The target is an HTH araC/xylS-type domain-containing protein from Pseudofrankia, possibly a single domain of it: MRYLLSLRMQRARTLLRDQQTTVAATAAQVGYQSDVAFTAAFRRETGSTPGTYRRAAAPSRGGGGRSLAT

The starting binder is an antibody Fv: VH: EVKLVESGGGLGQPGGSLRLSCATSGFTFSDYDMNWARQPPGKALEWLGFIEAKKDGGTTEYSASVKGRFTISRDNSQGILYLQMNTLRAEDSATYYCARGDAGGTDYWGQGTSVTVSS VL: DVLMTQTPLSLPVSLGDQASISCRFSQSLVLDPGITAVEWYLQKSGQSPKLLIYKVSNRASGVPDRFSGSGSGTDFTLKISRVEAEDLGVYYCFQASLSPRTFGGGTKLEIK

The two are predicted to dock like this:
Amino acid sequence: MRYLLSLRMQRARTLLRDQQTTVAATAAQVGYQSDVAFTAAFRRETGSTPGTYRRAAAPSRGGGGRSLAT
Amino acid sequence: EVKLVESGGGLGQPGGSLRLSCATSGFTFSDYDMNWARQPPGKALEWLGFIEAKKDGGTTEYSASVKGRFTISRDNSQGILYLQMNTLRAEDSATYYCARGDAGGTDYWGQGTSVTVSS
Amino acid sequence: DVLMTQTPLSLPVSLGDQASISCRFSQSLVLDPGITAVEWYLQKSGQSPKLLIYKVSNRASGVPDRFSGSGSGTDFTLKISRVEAEDLGVYYCFQASLSPRTFGGGTKLEIK
């Protein structure tokens, strides 16, 4: 039980780091029938939502539209 | 140019409700997480919650201080973020900010709207 | 919820001094190697917060290189190598690694 959960969550993290897969598609690929169930399991295992993890794993932006002015 | 403008603040009553809006322009609203934060006069910033972009799960999350009382929603077609504030308390008196977020943090914030809940 | 402590609450300096602000957490913010969402913001009087640092050490666009972020695990630091008058205000650390997201209590950088 916990071993299978750990493997699913490890695979989910790999898919989310790739940036090519939505959270919904990741949930389906790792064997969850519901996004809600996947999100709850991911948050319990990692401490963050899948979306938070995905964004934190995204490459840093090189310059951009952000500014300290105003 | 990215813009976020909060509105709907004002005087509220304990136990009452207010609805804040955050009108946005200059970016593809549906691609961003949207956050609410507040700051009571002379006090620290407090993150209240967010609503994720759909690609990131569309999840809402809330701080413990407002969970069950406040609701965050978004209208992606109009680019408007909402905060429904129910069961108001005096400690909800603050300036309320909206902010967009992505991998680079919360890089654009509105100017804030003031909420006062009389004791 | 993760517990966080930002120190000091007030940091009096002279212009040109180095300043250092600390943020500590009750549990690690490292989700995986290279995946940590710690941010630093400056709020000047009467203004909205402005992003300075994201993902621990990346400067936001337009942020001078005298600002640097560092840390790992449970301890994170913002350093200002030479404080200028425009740097005065309240600094906040922010974590977006764990749910729910949280701000630190703030550090007021002010002239001695």

The site is largely helical and rich in arginine, running across target R13 to V23 and T39 to R61. HC and LC mark the antibody's heavy and light chains, each numbered sequentially, and residues without a chain label belong to the target. All structures and binding effects are predictions from computer models, not measurements.

## Round 1: LC 55 and 101

LC K55Y+R101S is predicted to destabilize the complex severely. In the starting parent sequence, LC K55 rests on A56 and hydrogen-bonds to the A58 backbone, while LC R101 lies near the like-charged R55. The mutant yields no reliable binding geometry, so neither mutation can be singled out.

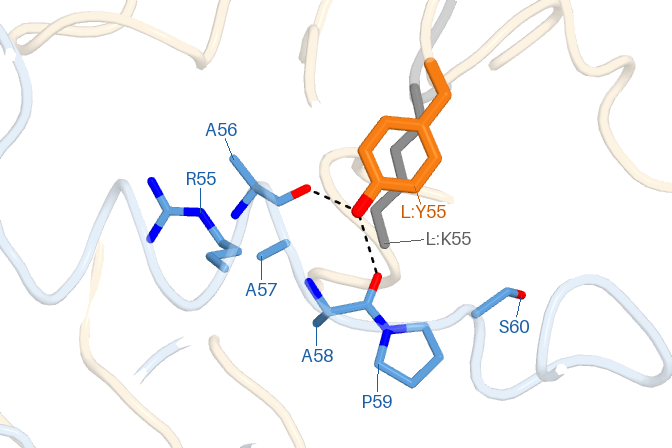
LC K55Y beside target R55 to S60, with the old side chain gray, the new one orange and target residues blue. The close-ups each come from a single predicted structure, whose polar contacts are dashed; the discussion ignores those that don't recur across predictions.

## Round 2: HC 103

HC A103S is predicted to bind better and becomes the parent sequence. The CDR-H3 alanine only grazes R55 and A58, whereas serine packs against R55, and LC K55 gains a hydrogen bond to the R55 backbone. A small polar side chain may fit this spot more snugly.

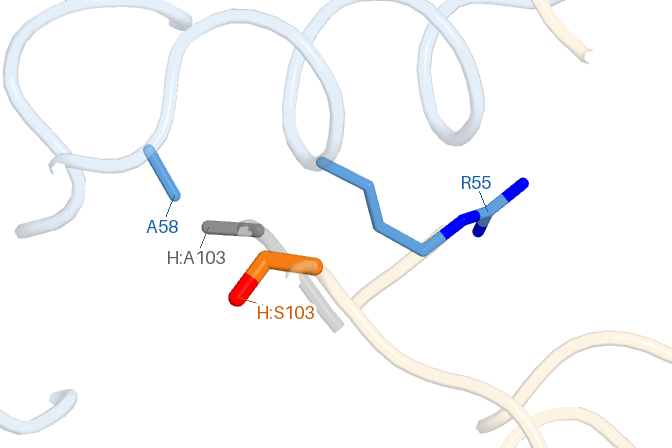
HC A103S with target R55 and A58.

## Round 3: HC 104

With HC G104Y, predicted affinity is essentially unchanged. Glycine has no lasting target contact, while tyrosine lies against S60 and R61 and hydrogen-bonds to the P59 backbone. These added loop contacts bring no evident benefit, and the mutation is not kept.

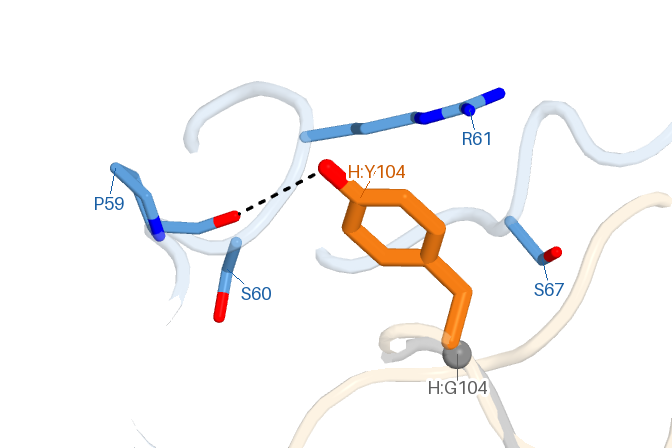
HC G104Y with target P59, S60 and R61.

## Round 4: HC 33 and 103

HC D33H+S103L is predicted to be very harmful. Both original residues pack against R55, and HC D33 also forms a salt bridge with it. Larger replacements may crowd that arginine, but no dependable model of the complex emerges to show this.

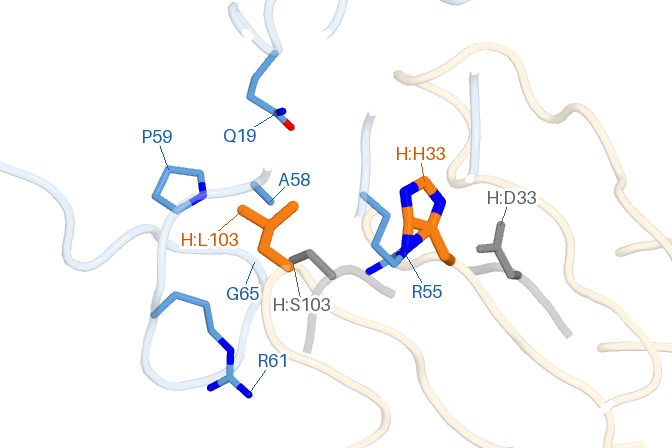
HC D33H+S103L with target R55, A58 and P59.

## Round 5: HC 57 and LC 31

HC G57D+LC L31Y is predicted to bind far worse. The aspartate hydrogen-bonds to T22, where glycine only brushed V23, and tyrosine trades the leucine's packing on S48 and Y53 for contacts with R13 and T46. The antibody shifts, losing the HC E52 salt bridge to R55 and the HC K55 backbone bond to V23. The new contacts apparently cannot compensate.

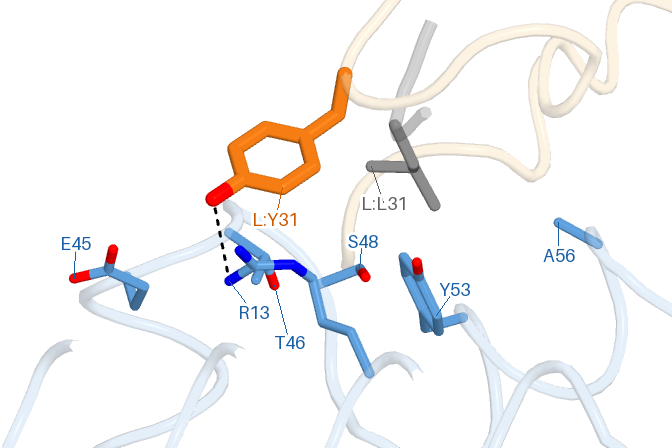
LC L31Y with target R13, T46, S48 and Y53.

## Round 6: HC 104 and LC 30

For HC G104Y+LC V30A, predicted affinity increases, and both mutations enter the parent sequence. Tyrosine again packs against S60 and R61, and HC D56 now meets G51. LC 30 has no steady target contact before or after. Since the tyrosine alone was neutral, the alanine may help indirectly, perhaps by adjusting CDR-L1.

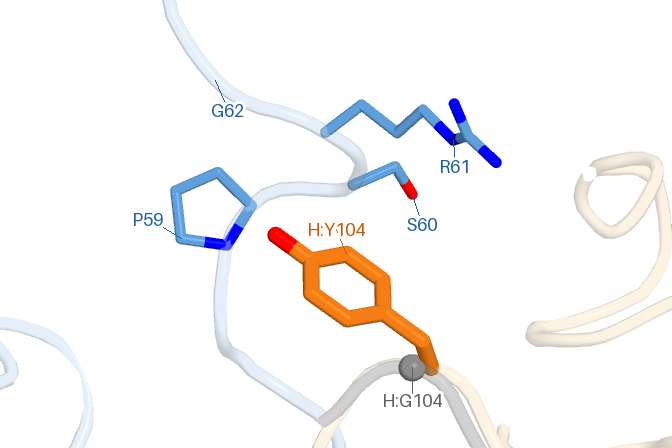
HC G104Y with target P59 to G62.

## Round 7: HC 52 and 59

HC E52R+T59V is predicted to destabilize the complex greatly. HC E52 hydrogen-bonds to T49 and the T52 backbone, whereas HC T59 only skims T39 and T49. The mutant cannot be placed with confidence. Charge reversal facing a basic surface is a plausible cause, though it is not tested alone.

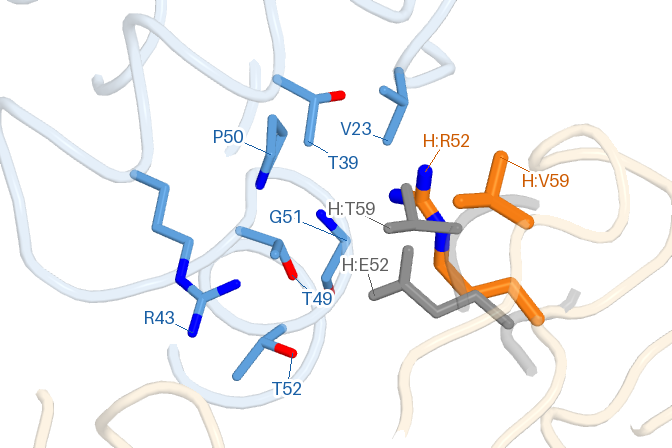
HC E52R+T59V with target T39, R43, T49 and T52.

## Round 8: HC 33

HC D33M is predicted to be harmless, though no improvement, and the parent sequence stands. Methionine gives up the salt bridge but still packs against R55, while HC K55 and HC D56 gain contact with R54 and V23, respectively. Lost charge alone therefore seems unlikely to explain round 4.

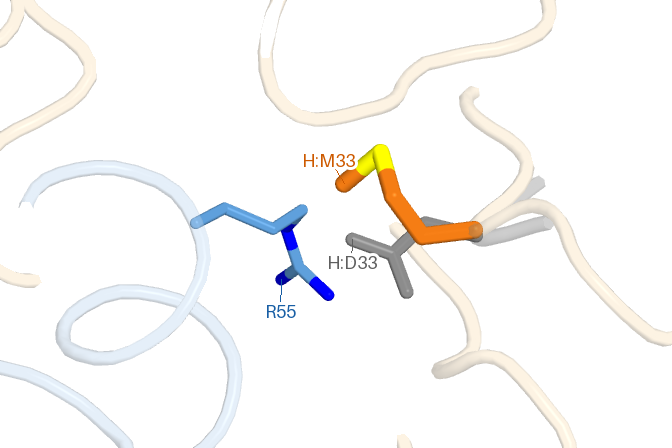
HC D33M with target R55.

## Round 9: HC 104 and LC 32

With HC Y104F+LC D32G, predicted affinity decreases. Phenylalanine preserves the packing on S60 and R61. Glycine, however, forfeits the aspartate's salt bridges to R13 and R17 and its hydrogen bond and packing with Y53, making it the likelier cause.

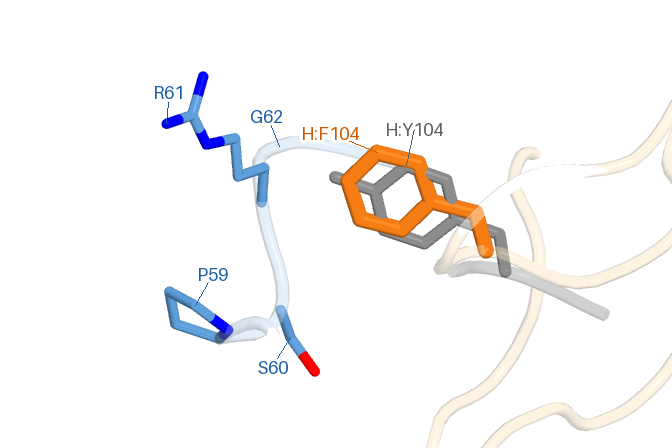
HC Y104F with target P59 to G62.

## Round 10: HC 103 and 104

HC S103A+Y104G is predicted to bind about as well as the parent sequence, which is retained. Alanine still packs against R55 but lacks the serine's bond to its backbone, and glycine leaves S60 and R61. With LC A30 present, these CDR-H3 contacts appear dispensable.

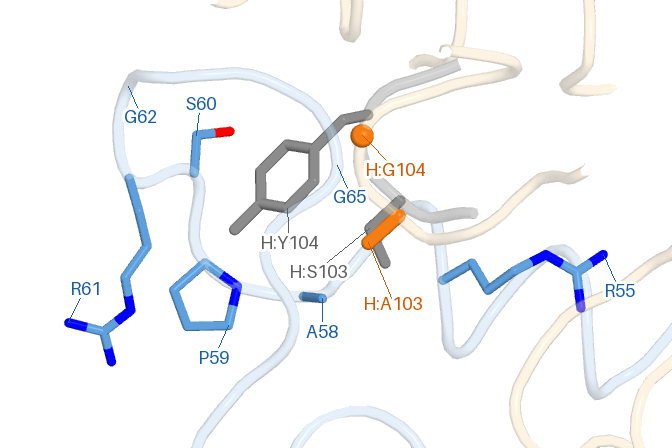
HC S103A+Y104G with target R55 and A58 to R61.

## Round 11: HC 31 and LC 32

HC D31W+LC D32Y is predicted to bind much worse. Neither residue at HC 31 engages the target steadily. The LC tyrosine makes backbone hydrogen bonds and packs against R17, Y53, A56 and A57, but the salt bridges vanish and LC I35 loses R17 and A57. As in round 9, the result suggests that this basic patch prefers a carboxylate.

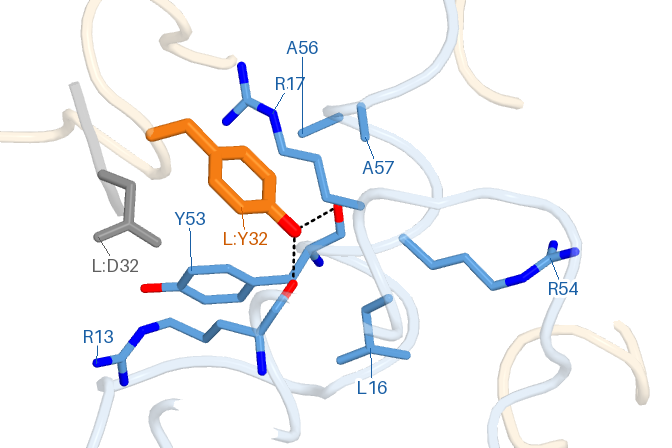
LC D32Y with target R13, R17, Y53, A56 and A57.

## Round 12: LC 35 and 97

LC I35L+S97N is predicted to be harmful. Leucine keeps the isoleucine's contacts with Y53, A56 and A57 but misses R17, and LC 97 remains peripheral. LC L31 also loses its packing and LC D32 its salt bridge to R13, suggesting a disturbed CDR-L1.

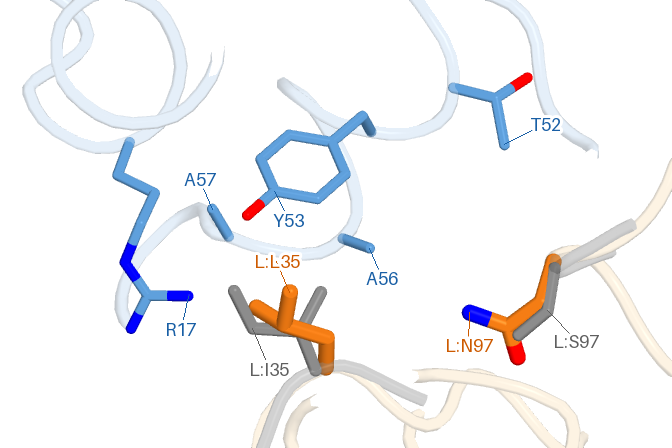
LC I35L+S97N with target R17, T52, Y53, A56 and A57.

## Round 13: HC 101 and LC 35

For HC G101K+LC I35V, predicted affinity decreases sharply. Valine, like leucine, fails to reach R17. The binding orientation changes, and LC K55 loses its bond to the R55 backbone. HC 101 makes no stable target contact as either residue, but lysine might reshape CDR-H3, so the cause remains unresolved.

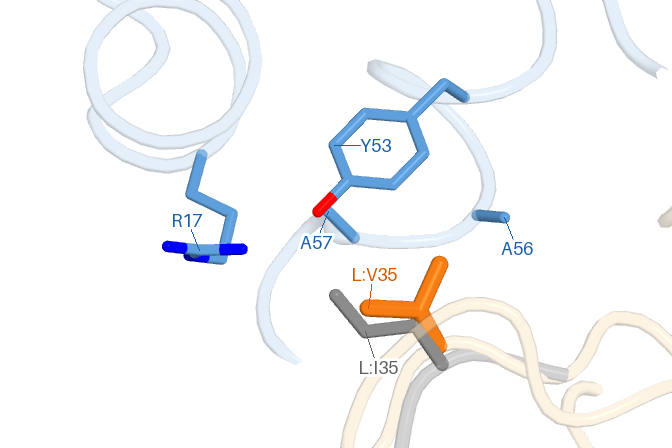
LC I35V with target R17, Y53, A56 and A57.

## Round 14: HC 102

HC D102R is predicted to destabilize the complex. Both side chains make only glancing contact with R55, so direct interactions do not explain the loss. Longer-range repulsion from the arginine-rich site may be responsible.

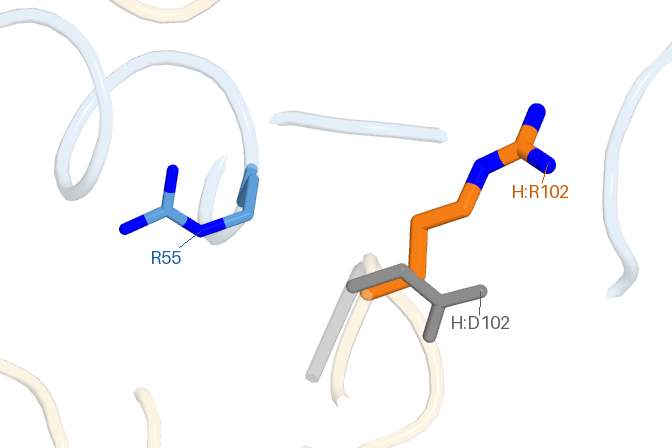
HC D102R with target R55.

## Round 15: HC 55 and LC 99

HC K55R+LC S99V is predicted to stabilize the complex and becomes the parent sequence. The arginine keeps the main-chain bond to V23, adds hydrogen bonds to the Q19 and T21 backbones, and packs against R54 despite their like charge. Its guanidinium group is well suited to donating such bonds. Valine retains the main-chain bond to G47 and adds packing on R43 and S48. Either mutation, or both, could supply the gain.

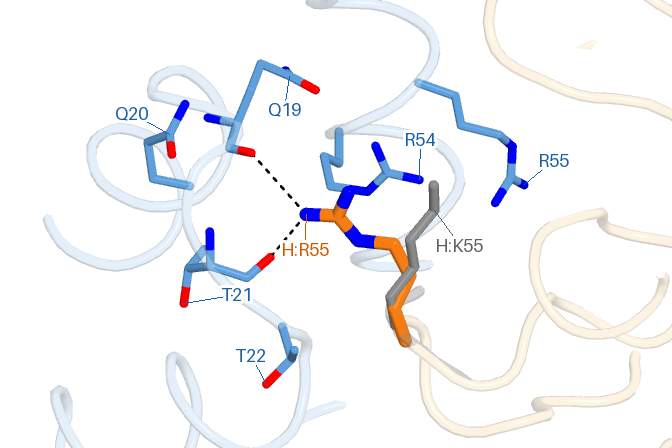
HC K55R with target Q19 to T22, R54 and R55.

## Round 16: LC 101

LC R101I is predicted to bind worse and is not kept. Isoleucine removes a positive charge near R55 but makes no steady target contact. The contacts leave the loss unexplained, especially as HC D102 gains a salt bridge to R61. The arginine may support the surrounding loops.

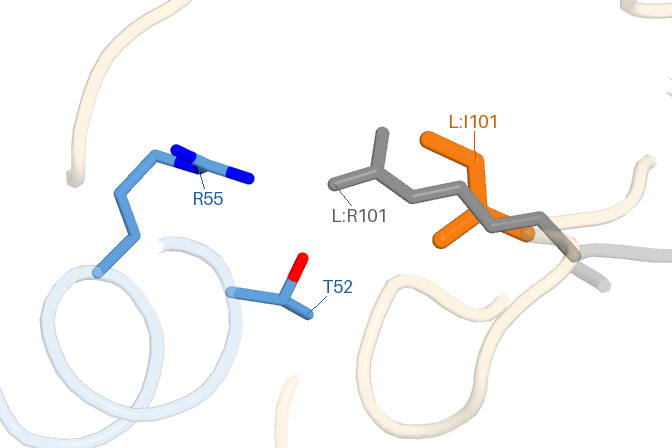
LC R101I with target T52 and R55.

## The resulting interface

The best design carries HC K55R+A103S+G104Y and LC V30A+S99V, and is predicted to bind far better than the starting antibody: VH: EVKLVESGGGLGQPGGSLRLSCATSGFTFSDYDMNWARQPPGKALEWLGFIEAKRDGGTTEYSASVKGRFTISRDNSQGILYLQMNTLRAEDSATYYCARGDSYGTDYWGQGTSVTVSS VL: DVLMTQTPLSLPVSLGDQASISCRFSQSLALDPGITAVEWYLQKSGQSPKLLIYKVSNRASGVPDRFSGSGSGTDFTLKISRVEAEDLGVYYCFQASLVPRTFGGGTKLEIK

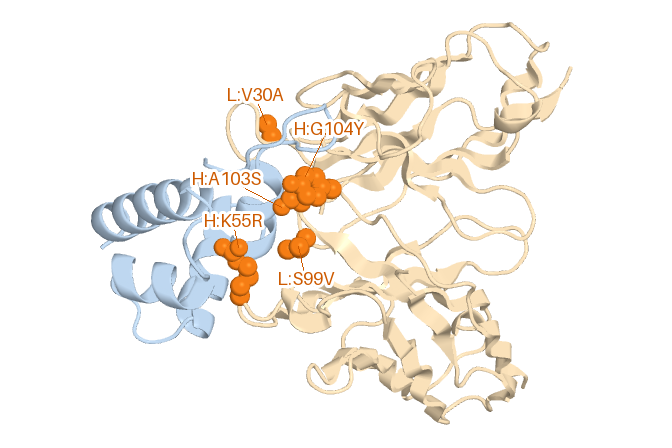
The final complex, with the target pale blue, the binder pale orange and side chains that differ from the start as orange spheres.

The predictions favor acidic residues facing the target's arginines: LC D32 at R13 and R17, HC E52 and HC D56 around R54 and R55, and HC E61 at R43. HC 33 also packs against R55 but accepts methionine in place of aspartate. Around Y53, the models favor aliphatic packing from LC L31 and LC I35, with isoleucine reaching R17 where leucine and valine do not.

Positive residues are favored in particular places: HC R55 and LC K55 bond to the target backbone, and LC R101 is best retained. HC R55 is supported only jointly with LC V99, which packs against R43 and S48. HC 103 suits serine or alanine, and an aromatic ring at HC 104 appears optional, at least alongside LC A30.

The predictions argue against arginine at HC 102. Less certainly, because the mutations come in pairs, they also disfavor removing the LC 32 carboxylate, reversing the HC 52 charge, or adding bulk at LC 31 and HC 103.